Nanobody mutations against a pyridoxamine 5'-phosphate oxidase

The target was pyridoxamine 5'-phosphate oxidase from Salinicoccus.

Target sequence: METKKLMDEIDLILHTSKVGTMSTSSSPTVSEYMTYYIKDYALYTETEKNSPIISGIEHNPLVQITLGSDEQSDNHLEIMGETEVVTDREIIDWLAQEKGPLTVAADMVMLKIMALKVKLVGE

Starting nanobody, numbered sequentially along the chain: EVQLVESGGGVVQPGGSLRLSCAASGFTFGRYTMYWYRQAAGIERELIASITDGGDTDYADSVKGRFTISRDNSENTMYLQMNSLRAEDTGLYYCVKLSITRLSRRVYELVYHWGQGTLVTVSS

Backbone model:
């Protein structure tokens, strides 16, 4: 009962909050707002090859993602995840369909973030 | 450290039956609610069944009356009996353990542990 409510709230935030902050585990910490696409309990995003995010995750693939913190919501998610660069053609094609005119440009890197821990933080 | 290994998937005709198993290790199996999820191609993973540590079960409407979740805590194993299979049941079936910790009055930490999945194909 309480577990179902927590799971439903997480699903609600994931469904309604597509933009959030990614913070690296590097020193210094690098943070960037990104748009996320959800598939198979993983988050996908893209950024430029020269983004400080890319340098940060090369040293440590762990990242912190915050979703829902800028809204008038009582709750938000803090997700600790492990990043990897997407090379899978099927995933790239899926993202292209989800984003519409999305293409994998020479300057862009797609990232997959596997959620290791999800914190639901209430008001 | 937590390991969940699904088995029992395969190819079956419509109307057929399969029994899936999930072998669990690395935690006190009998203390946790366990879950079955499935994923058809191009669709997000769907929670289809749960069973509490006390044996109480819950099912998605799409499988009620056809699927039965059970567990054997002495063997650290969860099962999914699937009857009257349909083409729409085709997909990858996952065993899931969810760990919930209340870190403070306002903060809950949820950790999902997923198996690798076992493939079920329903085709004639």
């Amino acid at each position: 009962m309480e577990t179902k409510k927590l799971m439903d709230e997480i699903d609600l935030i994931l469904h309604t909050s597509k933009v959030g902050t990614m913070s690296t585990s590097s020193s210094p910490t690098v943070s960037e707002y990104m748009t996320y696409y959800i598939k198979d309990y993983a988050l996908y995003t893209e950024t430029e090859k020269n983004s400080p995010i890319i340098s940060g995750i090369e040293h440590n693939p762990l990242v912190q993602i915050t979703l829902g913190s800028d809204e008038q919501s009582d709750n938000h998610l803090e997700i600790m995840g492990e990043t990897e660069v997407v090379t899978d053609r099927e995933i790239i094609d899926w993202l292209a369909q989800e984003k519409g005119p999305l293409t994998v440009a020479a300057d862009m890197v797609m990232l997959k973030i596997m959620a290791l821990k999800v914190k639901l933080v209430g008001e | 450290e937590v390991q969940l290994v699904e088995s029992g998937g395969g190819v079956v005709q419509p109307g057929g039956s399969l029994r899936l198993s999930c072998a669990a290790s690395g935690f006190t199996f009998g203390r946790y609610t366990m879950y079955w999820y499935r994923q058809a191609a191009g669709i997000e993973r769907e929670l289809i069944a749960s069973i509490t540590d006390g044996g109480d079960t819950d099912y998605a409407d799409s499988v009620k009356g056809r699927f039965t979740i059970s567990r054997d805590n002495s063997e650290n194993t969860m099962y999914l009996q699937m009857n009257s299979l349909r083409a729409e049941d085709t997909g990858l079936y996952y065993c899931v353990k969810l760990s919930i910790t209340r870190l403070s009055r306002r903060v809950y930490e949820l950790v999902y542990h997923w198996g690798q999945g076992t493939l079920v194909t329903v085709s004639s």

Nothing here was measured; every structure and outcome was computed.

Candidate 1 changed the binder's R to S at position 31, T to I at 33 and Y to F at 112. Swapping these in gave a stronger predicted binder, which became the incumbent. The pose shifted: Y112 in CDR3 had rested on target Y41, whereas F112 lay against target A115 and L116, making a backbone hydrogen bond with the latter. In CDR1, I33 reached target T3. The framework left target D40 and Y41 for E84, T87 and M114. Extended strand pairing plausibly helped, though no mutation was isolated.

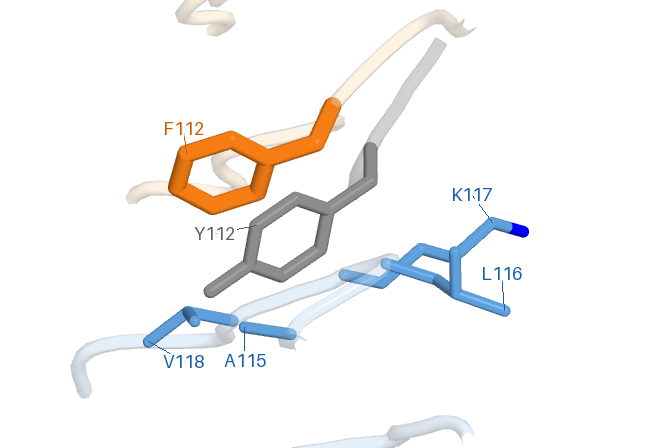
Y to F at 112, with the old binder laid onto the new pose: old side chain gray, new one orange, and target A115, L116, K117 and V118 blue. The close-ups each come from a single predicted structure, whose polar contacts are dashed; the text follows the consensus of the predictions, so the two can differ.

Candidate 2, I to D at position 33 and R to T at 106, was a downgrade to modelled binding and was discarded. D33 lost the contact with target T3. In CDR3, T106 kept the backbone bond to target G122 but no longer touched E123. Both mutations made the binder more negative, perhaps a poor match for this acidic target.

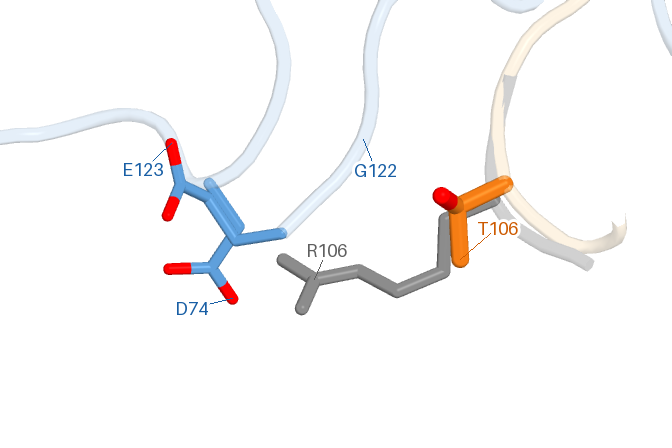
R to T at 106, with target D74, G122 and E123.

Candidate 3 tried Y to F at position 32 and L to M at 98; binding rose, per the model, and both were kept. Position 32 had no stable contact either way. M98 in CDR3 sat against target M7 as leucine had, while binder L110 now also reached M7 and binder S31 hydrogen-bonded to target T3. Flexible methionine may have fitted the target helix better, but its share was not separated out.

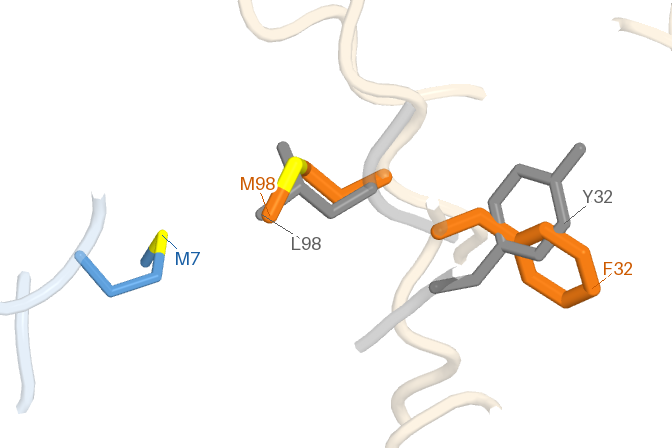
L to M at 98 and Y to F at 32, with target M7.

Under candidate 4, V to I at position 107 and L to E at 110, the predicted interaction was strongly disfavoured, and the incumbent stayed. I107 touched target V121 just as valine had. E110 held the backbone bond to target V118 and still met I10, but lost M7. Burying a carboxylate among these nonpolar side chains was the likely cost.

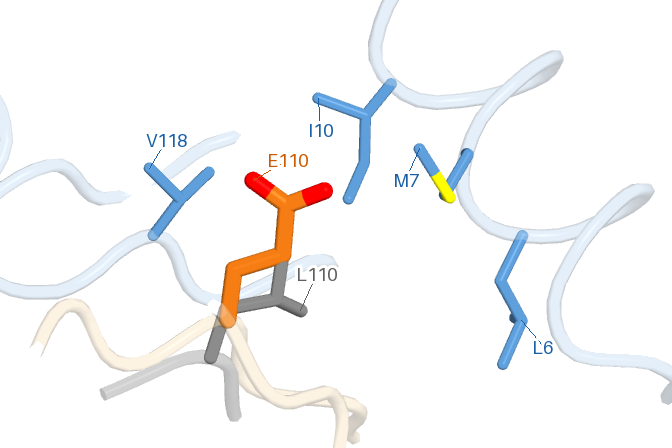
L to E at 110, with target L6, M7, I10 and V118.

Candidate 5 changed I to T at position 33 and T to S at 52, leaving a much weaker predicted binder that was dropped. Neither position, in CDR1 and CDR2 respectively, held a steady target contact before or after in this comparison. Binder S31 lost its hydrogen bond to target T3, hinting at a disturbed CDR1, but the contacts did not explain so large a fall.

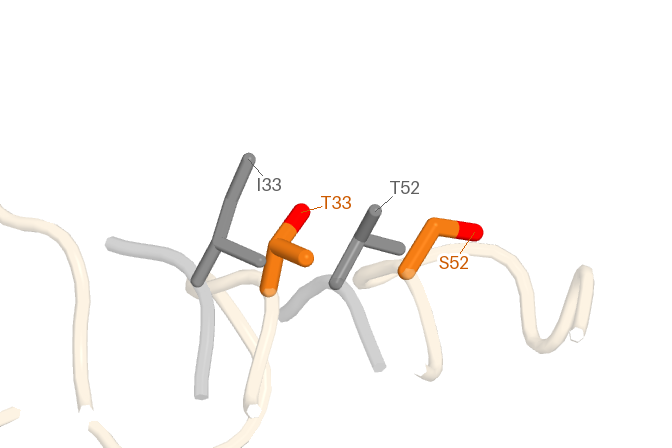
I to T at 33 and T to S at 52, with no target residue near enough to draw.

Candidate 6, R to H at position 106 and F to L at 112, amounted to a large downgrade in computed binding and was rejected. H106 still lay against target G122 and E123. L112 stayed paired with target L116 but lost A115, and the pose shifted, breaking framework contacts with target M114 and T87. The ring at 112 may have braced the pose, although the histidine could have contributed too.

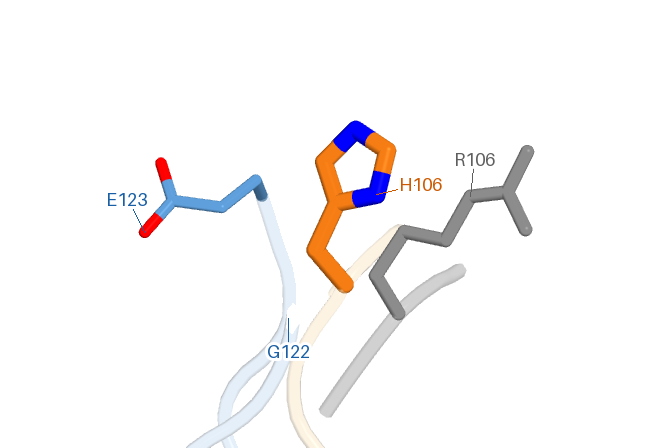
R to H at 106, with target G122 and E123.

Candidate 7 tried M to W at position 98 and L to F at 110; binding dropped sharply, per the model, and neither was kept. Both residues touched more of the helix, W98 adding target T3 and F110 adding target L6, while binder S31 lost its hydrogen bond to T3. The larger rings may have crowded a space suited to leaner side chains.

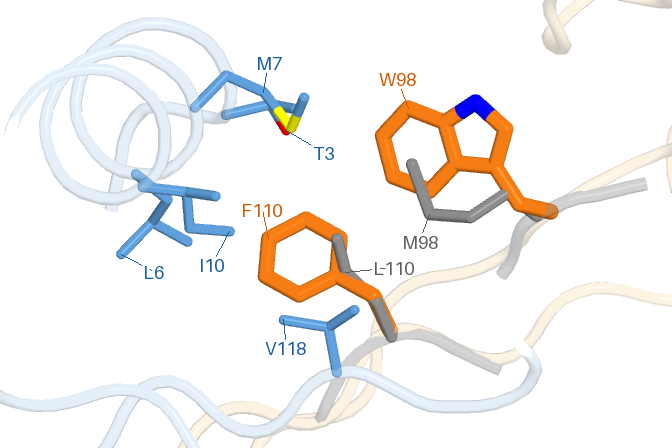
L to F at 110 and M to W at 98, with target T3, L6, M7, I10 and V118.

Under candidate 8, L to K at position 103, Y to W at 108 and L to N at 110, the modelled interaction was heavily disfavoured, so the incumbent stood. Binder L103 had only grazed target K119, but Y108 and L110 had paired with the target strand while covering helix residues L6, M7 and I10. The mutant could not be placed reliably, leaving its contacts unknown. Polar asparagine at a hydrophobic site was one suspect.

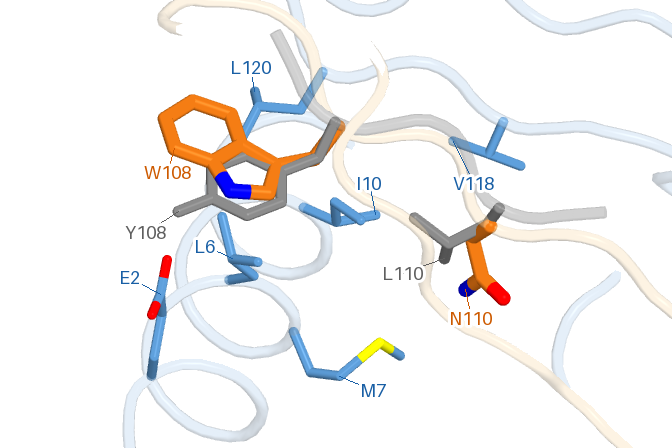
L to N at 110 and Y to W at 108, with target E2, L6, M7, I10, V118 and L120.

Candidate 9 changed V to F at position 107 and Y to S at 108, which left a far weaker predicted binder, also discarded. Binder V107 had rested on target V121, and Y108 on target L6. No trustworthy pose emerged to show what replaced those contacts. Serine may have been too short to cover L6, or phenylalanine too bulky beside V121.

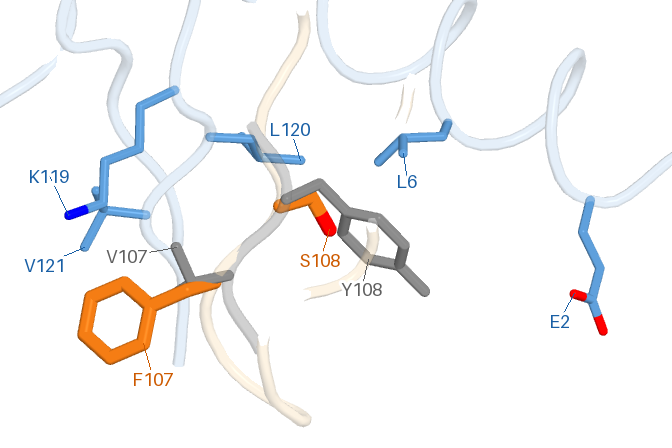
Y to S at 108 and V to F at 107, with target E2, L6, K119, L120 and V121.

Candidate 10, F to Y at position 29 and T to S at 101, was a large upgrade to predicted binding and became the incumbent. Neither the CDR1 site nor the CDR3 site touched the target consistently, before or after. Framework R45 gained a contact with target M114. An indirect effect on loop shape was possible, but the contacts left the size of the gain unexplained.

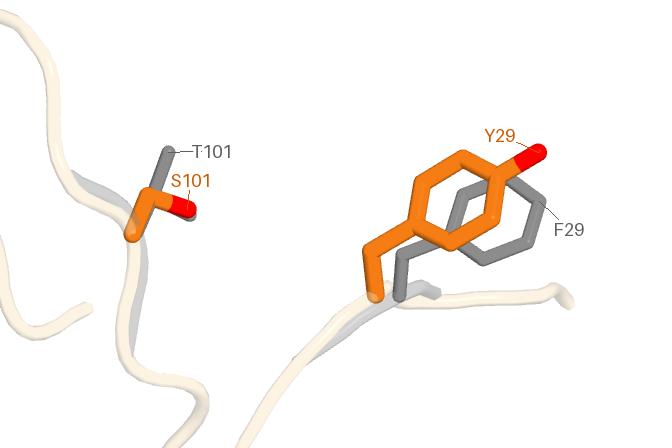
F to Y at 29 and T to S at 101, with no target residue within drawing range.

Candidate 11 tried I to N at position 33, R to Q at 102 and V to I at 107; computed binding fell, and the incumbent held. I33 had brushed target T3 and M7, whereas N33 brushed only M7. Position 102 made no lasting contact, and I107 added target K119 to V121. A polar residue beside the helix might have outweighed that extra packing.

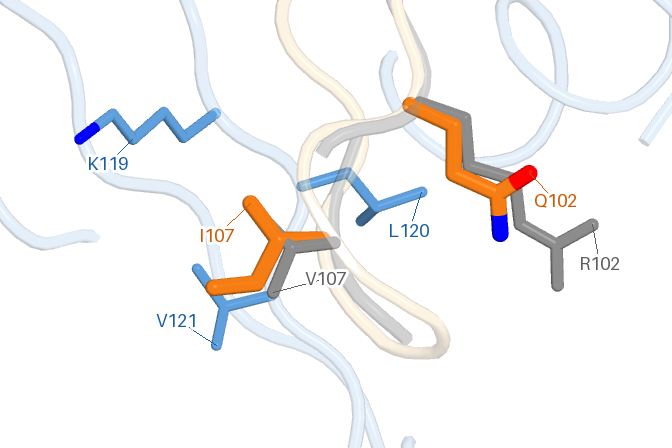
V to I at 107 and R to Q at 102, with target K119, L120 and V121.

Under candidate 12, I to V at position 33 and E to N at 109, the predicted interaction was disfavoured, and the pair was set aside. V33 settled against target M7, but binder L110 lost that contact. E109 had lain along target K119, while N109 only skimmed it and V118. Removing a negative charge beside the lysine may have cost some attraction.

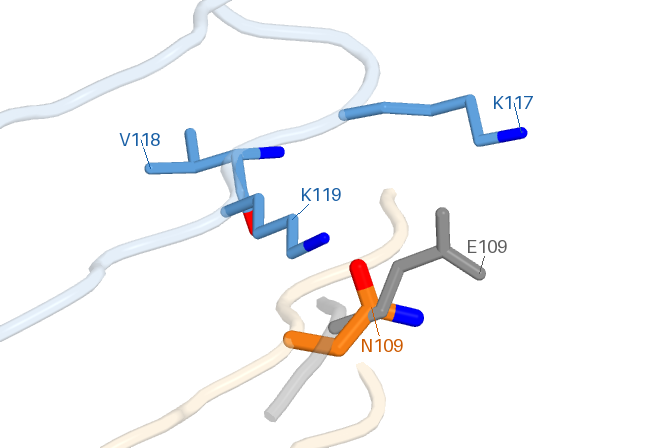
E to N at 109, with target K117, V118 and K119.

Candidate 13 changed S to K at position 31 and Y to R at 108, giving a weaker modelled binder that was not kept. K31 lost serine's hydrogen bond to target T3. R108 retained contact with target L6 and L120 and formed a salt bridge with E9, but gave up tyrosine's packing and hydrogen bond at target M1. The new charge pair apparently did not repay these losses.

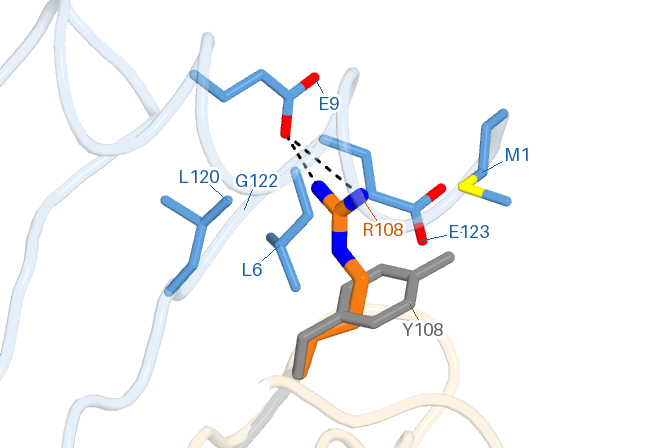
Y to R at 108, with target M1, L6, E9, L120, G122 and E123.

Candidate 14, I to Q at position 33 and V to I at 111, counted as a downgrade to expected binding and was dropped. Q33 lost isoleucine's light contact with target T3 and M7, while I111, like valine, only grazed target L116 and K117. Binder R45 also came off target M114. The result fitted a nonpolar preference at 33 without establishing it.

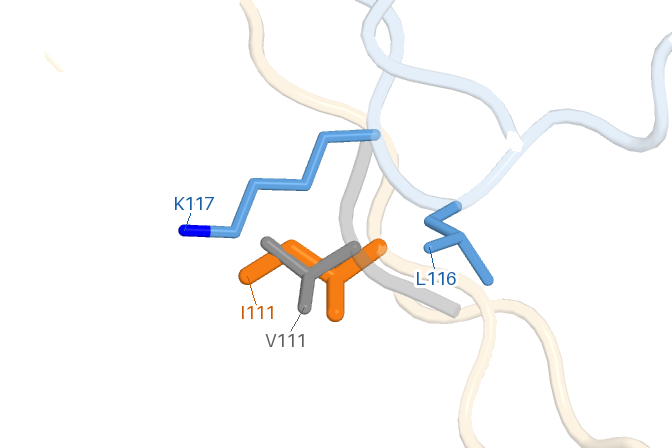
V to I at 111, with target L116 and K117.

Candidate 15 tried F to Y at position 32, M to L at 98 and S to T at 101; binding declined, per the model, and the incumbent remained. Y32 brushed target T3, L98 met target M7 as methionine had, and position 101 still made no stable contact. Binder R45 stopped packing against target E84, and binder E109 moved from target K119 to K117. These reversions supported the incumbent's residues only as a group.

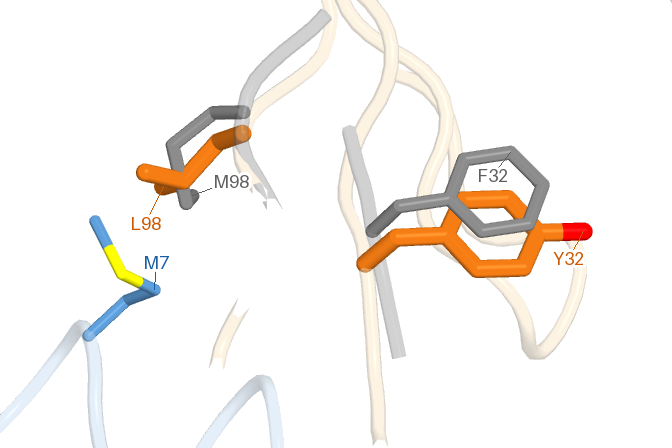
M to L at 98 and F to Y at 32, with target M7.

The best design was candidate 10, predicted to bind far better than the start, with a confidently modelled interface. It carried Y29, S31, F32, I33, M98, S101 and F112, accumulated from candidates 1, 3 and 10.

Final sequence: EVQLVESGGGVVQPGGSLRLSCAASGFTYGSFIMYWYRQAAGIERELIASITDGGDTDYADSVKGRFTISRDNSENTMYLQMNSLRAEDTGLYYCVKMSISRLSRRVYELVFHWGQGTLVTVSS

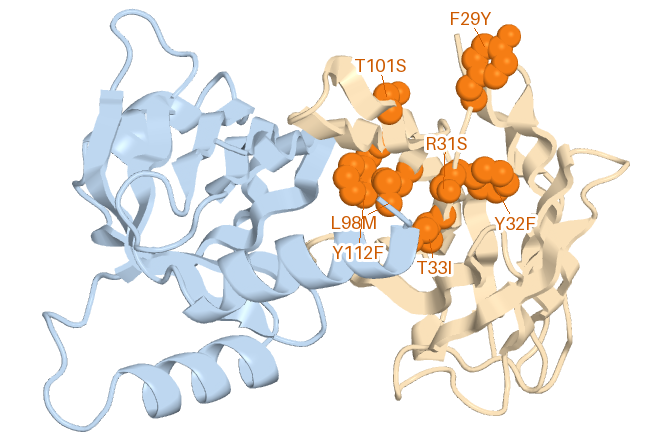
The final complex, with the target pale blue, the binder pale orange and side chains that differ from the start as orange spheres.

The predictions favoured a CDR3 running alongside the target's C-terminal strand, with the backbones of binder R106, Y108, L110 and F112 bonded to target G122, L120, V118 and L116 respectively. Against the target helix they favoured tyrosine at 108 and moderately sized nonpolar residues, M98 and L110, joined by I100, which was never varied. Other apparent preferences were phenylalanine at 112, arginine at 106, valine at 107, glutamate at 109 beside target K119, a small hydrogen-bonding residue at 31 and isoleucine at 33. The framework supplied a second patch, including salt bridges from binder R45 to target E82 and E84. Binder Y29 and S101 were favoured together despite lacking steady contacts.

The predictions went against designs with charged, polar or aromatic residues at 110, polar residues at 33, or replacements for Y108, even when new contacts appeared. Because mutations always came in groups, each single-position preference remained an inference.